The binder, an antibody Fv, covers a patch of helices and adjoining loops on a DUF2835 family protein from Succinimonas, where hydrophobic side chains lie beside charged ones. All structures and binding outcomes here are computed predictions, with no assay behind them.

Target sequence: MANNILTFSVSLSAEEVLAMYRGDIRRVMVITDNGLRVDINAQHFMNFTTRQGIHGRFRIVLDSNNKLVRMEKIG

Starting design: VH: QVQLQQPGAELVQPGTSVRLSCKASGYTITNYFMHWVKQRPGQGLEWIGEILPIFDYINYNEKFKTKATLTVDKSSSTAYMQLSSLTSEDSAVYYCTRYSFAYLSLDYWGQGTLVTVSA VL: DIQMTQSPASLSASVGETVTITCRASGNAGYGLAWYQQKQGKSPQLLVYNNEDLDDGVPSRFSGSESGTQYSLKINSLQPEDFGSYYCQHHFGGRPTFGSGTKLELK

The two are predicted to dock like this:
């Protein structure tokens, strides 16, 4: 099956990540390196939480139905 | 493999304080909310508060803001709840429970500590 | 605050029957809803998360569903170990809100 691979940067403050835990922020909109706007369920970011929030470069793999298969931190 | 270990019972005097413990194993305690829940005999579940140690964040049900104090000792992987100025209304089972970000729910529960406040 | 209205408060049923328990949220519920089982003298245990997803080890006779602000837990072909109390729980604005509970008793 063909999968789409998209990369992007994320910078979410500790306050924003706390709002995700509280349910006030449920989706994170990102702009991919190739210019697409993608809305991602916030839960996929929560394993990357640090004291300073969530910061870094990420890769997502989408299946042929554009469903998120996995997300990886790449930098 | 995740476990939350609570002592079974505490018998305490009115007007005193008690500190309830919840020892976590099988995961890193600082990276998850720990919640505390009260259940009086024959009654339902009442949320007390939550603590997320990685952000030094604590949030209380307003009803419990002056009754309960939540802390975590990272070195012993133990969460604590202190109950102050005990009255008969505080006699209940108190659970600690872990919040799962993946499930947005309380996935592991301690066995509960029965607090009995008597003269 | 969002309130969870759970019904029925108690329910008597026989082994082998099918039962349904409901919760209704008073407003915009946010994320999905969880269901917990509490057997007499034990701590609650997670059964269902995200409205309909079964926790590991939960038998397939349990199923969760939603319609608008109404959420249901269905138990097909009750077994002796299914008797106890059931609670729904919604997490909104950082504050868990529990339903009042349903006591499922052997008829």

Numbering is sequential along each chain. Binder residues are marked VH or VL, and unmarked residues belong to the target.

Initially, VH F33, VH L52, VH F55 and VH F101 surround Y21. VH F55 also reaches A14, V17, T49 and R51, while VH Y57 lies against L18 and R22. Each variant is built on, and compared with, the best design so far, called the parent sequence.

## Variant 1: VH N31Q + VH F101K

VH N31 has no stable target contact, and VH F101 rests against Y21 and M46. The variant behaves as an improved binder in the prediction and becomes the parent sequence.

VH Q31 hydrogen-bonds to Y21, and VH K101 still meets Y21 and M46, suggesting that lysine's hydrocarbon stem can replace the ring. The pose shifts, bringing VH I54 onto Y21, VH D56 onto R51 and VL F92 onto D24. Neither mutation can be credited alone.

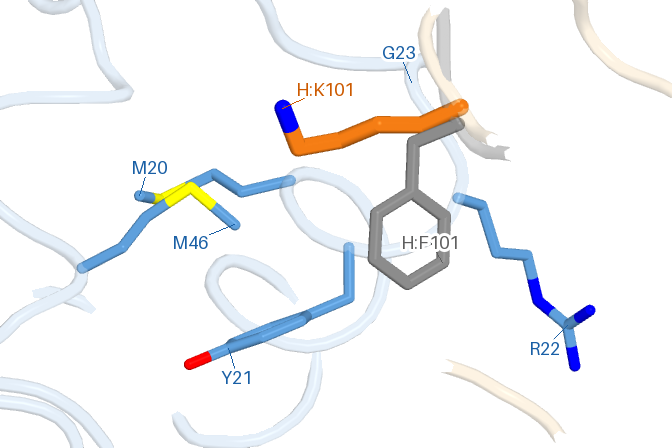
VH F101K near M20, Y21, R22 and M46, with the old binder laid onto the new pose, the old side chain gray, the new one orange and the target blue. In every panel, a dashed line is a polar contact in that particular model; the description keeps to bonds found in a majority of the models.

## Variant 2: VH L104R

VH L104, in CDR-H3, only grazes R22 and G23. The computed result is an improvement, and the mutation is carried forward.

VH R104 forms a salt bridge with D24. This pairing probably outweighs both the nearby positive charge of R26 and the lost contacts of VH F33 with L18 and VL F92 with D24.

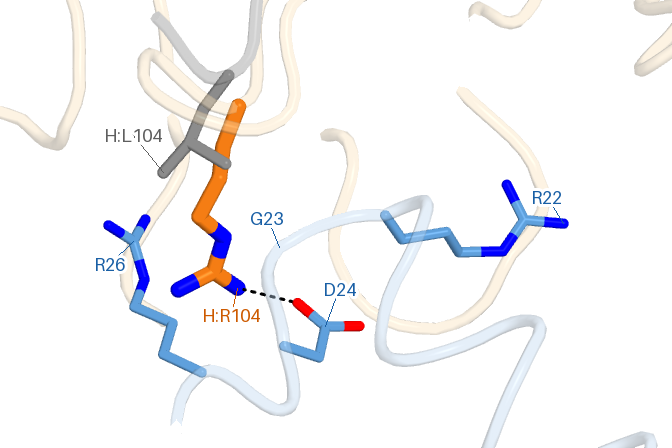
VH L104R beside R22, G23, D24 and R26.

## Variant 3: VH I54Y + VH Y99E

VH I54 touches Y21, while VH Y99 lies against R22 and hydrogen-bonds to its backbone. In silico, the pair should lower affinity sharply, and it is discarded.

The model cannot place this variant reliably, so contacts offer no explanation. A bulky ring may crowd the space beside Y21, but the mutations are not separated.

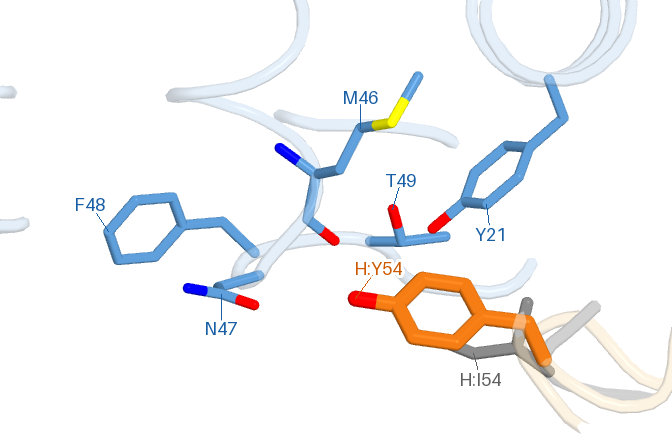
VH I54Y, laid onto the earlier pose, near Y21, M46 and T49.

## Variant 4: VH I54M + VH K101L

VH I54 contacts Y21. VH K101 meets Y21, R22 and M46, and its backbone hydrogen-bonds to R26. For this binder, the pair is predicted to hinder binding and is dropped.

VH M54 sits against T49 instead, and VH L101 retains only Y21. VH F55 loses L18, and the salt bridge from VH R104 to D24 disappears. The cost may therefore extend to neighboring residues in both loops.

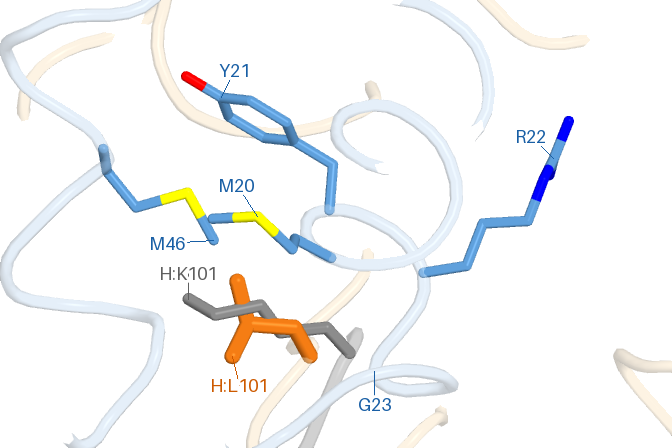
VH K101L with M20, Y21, R22 and M46.

## Variant 5: VL D53N

VL D53, in CDR-L2, makes no lasting target contact. The modelled effect on binding is neutral, and the parent sequence stays.

The asparagine does not engage the target either, which probably explains why removing the charge matters little.

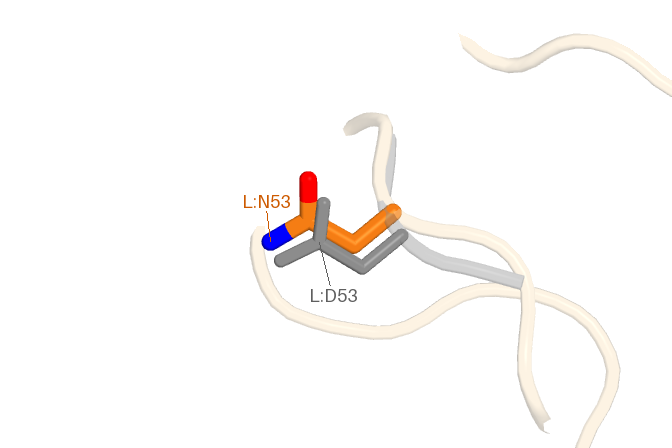
VL D53N, with no target residue close enough to draw.

## Variant 6: VH D56S + VH Y57A

VH D56 lies against R51, while VH Y57 covers L18 and hydrogen-bonds to R22. The variant behaves as a compromised binder in the model and is not kept.

VH S56 hydrogen-bonds to R51, but VH A57 hardly reaches L18 and loses the bond to R22. Removing the tyrosine's ring and hydroxyl is a plausible cause, although the lost negative charge beside R51 may contribute.

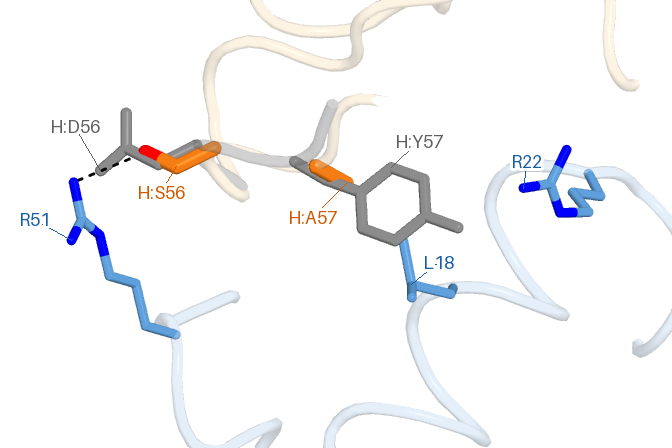
VH D56S + VH Y57A near L18, R22 and R51.

## Variant 7: VH L52M + VH Y57M

VH L52 sits against Y21, and VH Y57 engages L18 and R22. The prediction is a large setback, so the parent sequence stands.

The methionines preserve the contacts with Y21 and L18, respectively, and VH F33 regains L18, but the hydrogen bond to R22 is gone. That loss and methionine's flexibility may both count, though the contacts do not explain so large a drop.

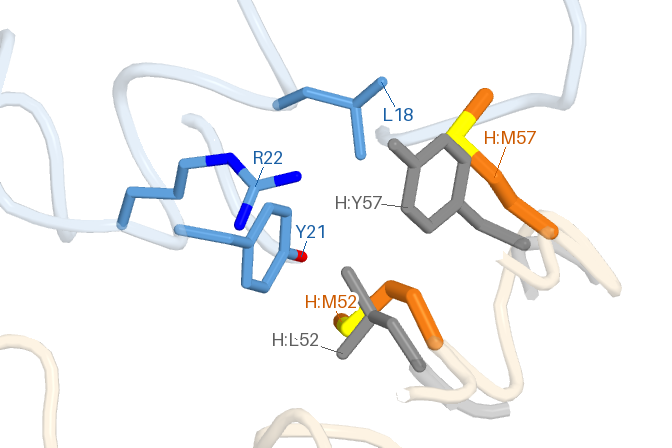
VH L52M + VH Y57M beside L18, Y21 and R22.

## Variant 8: VH Y99E + VL G94W

VH Y99 contacts R22 and bonds to its backbone, whereas VL G94 only brushes that arginine. In silico, the pair should not alter affinity appreciably, and it is not adopted.

VH E99 just reaches Y21, and VL W94 remains marginal at R22. The pose shifts, and R22 loses VH F33 and its salt bridge with VH E50. VH I54 moves from Y21 to T50, while VH Q31 gains hydrogen bonds to Y21 and the T49 backbone, perhaps in compensation. Tolerance of VH Y99E here casts suspicion on VH I54Y in variant 3, without isolating it.

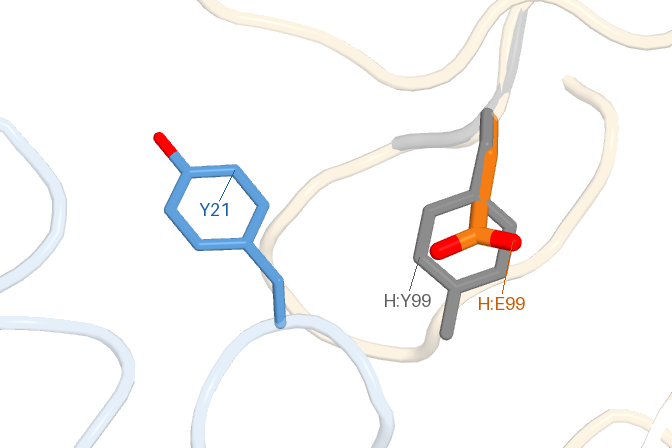
VH Y99E near Y21, with the old binder laid onto the new pose.

## Variant 9: VH E50R + VH I54K

VH E50 forms a salt bridge with R22, and VH I54 touches Y21. For this binder, the pair is predicted to be binding-neutral and is set aside.

VH R50 loses the bridge, VH F33 leaves R22, and VH F55 trades A14 and L18 for R51. VH K54 hydrogen-bonds to T49 and the M46 backbone, so new polar contacts may offset the losses.

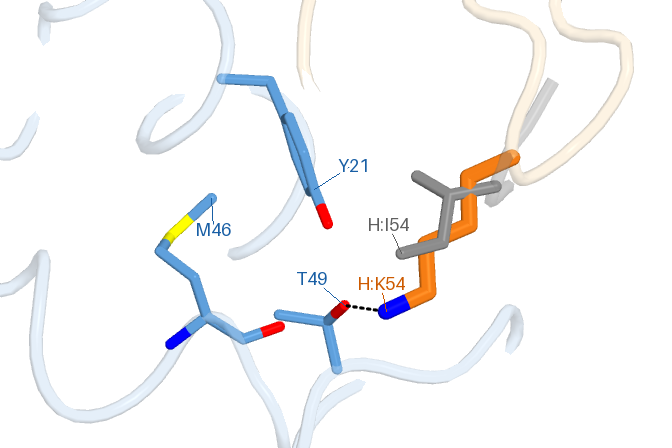
VH I54K with Y21, M46 and T49.

## Variant 10: VH R104K

VH R104 pairs with D24, close to R26. The computed effect on binding is neutral, and arginine is retained.

VH K104 keeps the salt bridge, remains near R26, and adds contact with G23, including a hydrogen bond to its backbone. A positive charge within reach of D24 seems to matter more than which side chain carries it.

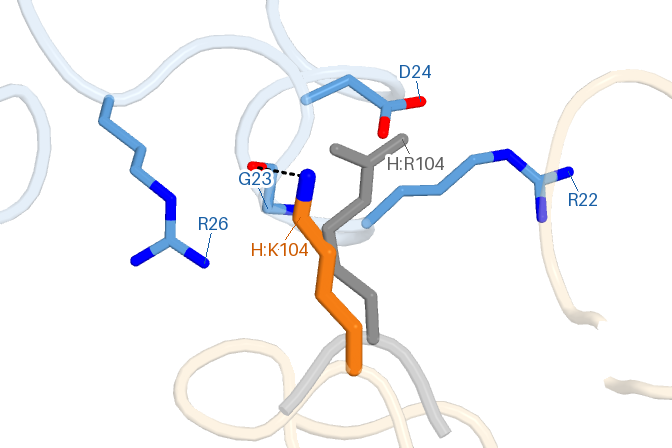
VH R104K beside R22, G23, D24 and R26.

## Variant 11: VH F55L + VH S100H

VH F55 spans A14, V17, L18 and T49, while VH S100 has no persistent target contact. The variant is modelled as an improved binder and becomes the parent sequence.

VH L55 keeps V17, L18 and T49, and VH H100 still finds no stable partner. Elsewhere, VH F33 regains L18 and VH K101 hydrogen-bonds to Q43. The smaller leucine may let the binder settle better, or histidine may reshape CDR-H3; their contributions are unresolved.

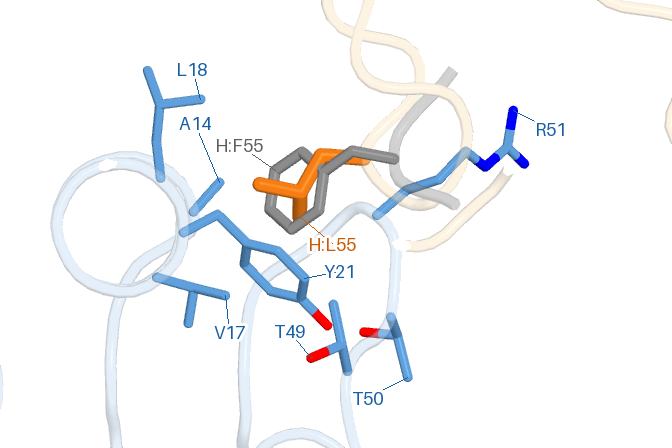
VH F55L among A14, V17, L18, Y21 and T49.

## Variant 12: VH I54V + VL A29V

VH I54 now touches both Y21 and T49, and VL A29 does not engage the target. The prediction amounts to a neutral change, and neither mutation is kept.

VH V54 preserves both contacts, while VL V29 remains uninvolved. VH Q31 gains a hydrogen bond to Y21 and VH L55 reaches R51, apparently without net benefit.

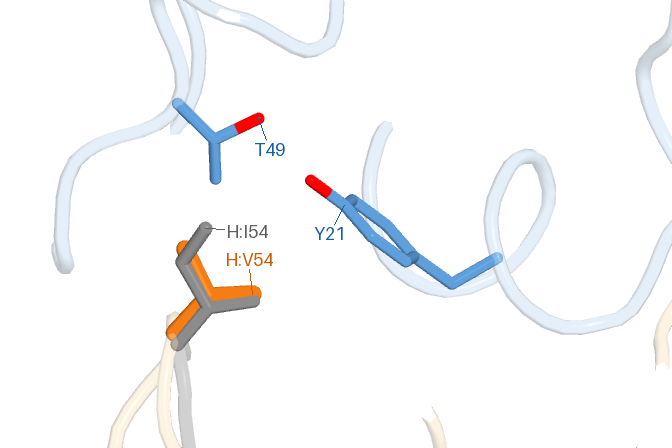
VH I54V with Y21 and T49.

## Variant 13: VH Q31E

VH Q31 makes only glancing contact with Y21 in the parent sequence. In silico, the mutation should leave affinity about the same, so glutamine stays.

VH E31 is equally peripheral, which probably makes the added charge easy to accommodate.

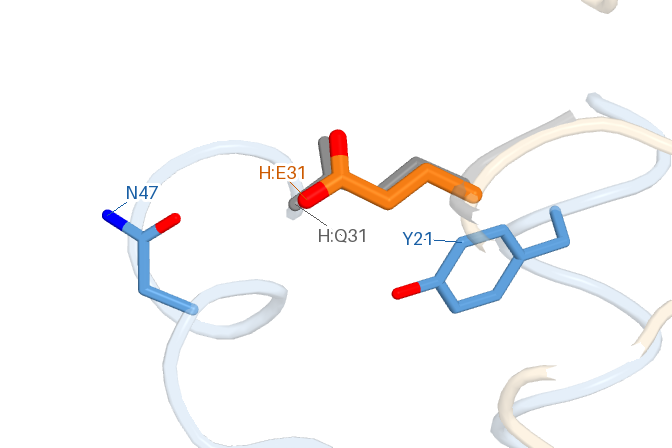
VH Q31E near Y21 and N47.

## Variant 14: VH I54V

VH I54, against Y21 and T49, is here mutated alone. For this binder, the change is expected to be binding-neutral and is not carried forward.

The contacts change as in variant 12, suggesting that isoleucine's extra carbon is dispensable and that VL A29V masks no effect there.

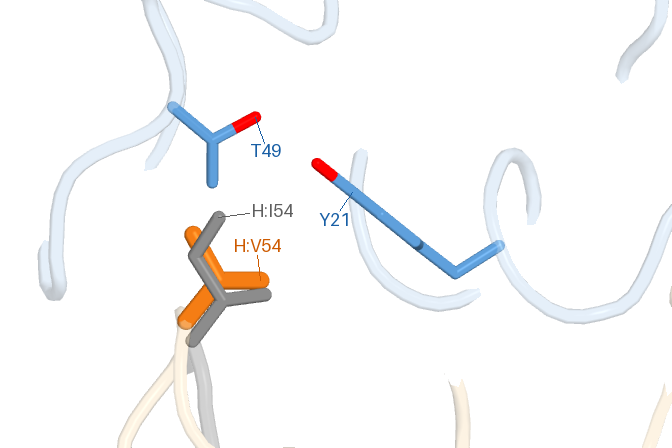
VH I54V beside Y21 and T49.

## Variant 15: VH I54L + VH L55I

VH I54 contacts Y21 and T49, and VH L55 covers V17, L18 and T49. The predicted effect on binding is detrimental, and the parent sequence is retained.

VH L54 keeps its partners, whereas VH I55 holds L18 but exchanges V17 and T49 for R51. Branching nearer the backbone may fit this hydrophobic patch less well, although either mutation could contribute.

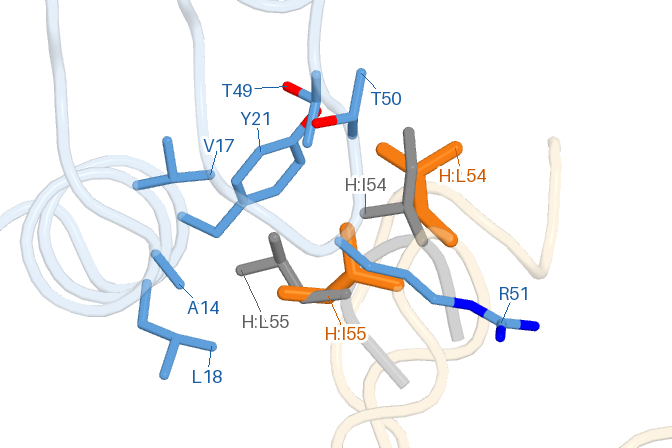
VH I54L + VH L55I near V17, L18, Y21, T49 and R51.

## Final design

The best design is variant 11, carrying VH N31Q + VH F55L + VH S100H + VH F101K + VH L104R. It is predicted to bind far better than the starting design, with a confidently modelled interface.

Final sequence: VH: QVQLQQPGAELVQPGTSVRLSCKASGYTITQYFMHWVKQRPGQGLEWIGEILPILDYINYNEKFKTKATLTVDKSSSTAYMQLSSLTSEDSAVYYCTRYHKAYRSLDYWGQGTLVTVSA VL: DIQMTQSPASLSASVGETVTITCRASGNAGYGLAWYQQKQGKSPQLLVYNNEDLDDGVPSRFSGSESGTQYSLKINSLQPEDFGSYYCQHHFGGRPTFGSGTKLELK

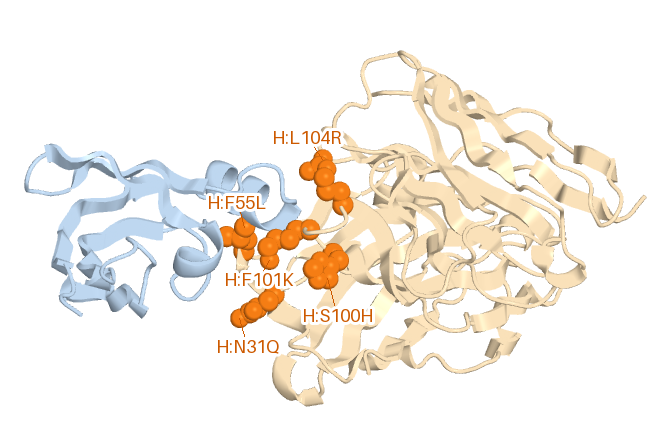
The whole final complex, with the target pale blue, the binder pale orange and side chains that differ from the start as orange spheres.

## What the predictions favor

The predictions favor a VH-led interface with hydrophobic cover over V17, L18 and Y21, supplied by aromatic VH F33 and aliphatic VH L52, VH I54 and VH L55. Valine serves equally at VH position 54. VH Y57 combines a ring for L18 with a hydrogen bond to R22, and VH K101 combines a long stem for Y21 and M46 with a polar tip for Q43.

Around this core, complementary charges are favored, most clearly arginine or lysine at VH position 104 opposite D24. Acidic VH D56 pairs with R51. VH E50 and VH Y99 hold R22, although each can be replaced without predicted loss in a paired variant that gains other contacts.

The changes to avoid, all tested only in pairs, center on CDR-H2: replacing VH Y57 with alanine or methionine, placing methionine at VH position 52, placing tyrosine or methionine at VH position 54, and swapping VH I54 and VH L55. VH D56S and VH K101L also occur in disfavored pairs. Conservative changes at the periphery, such as VH Q31E and VL D53N, bring no predicted gain.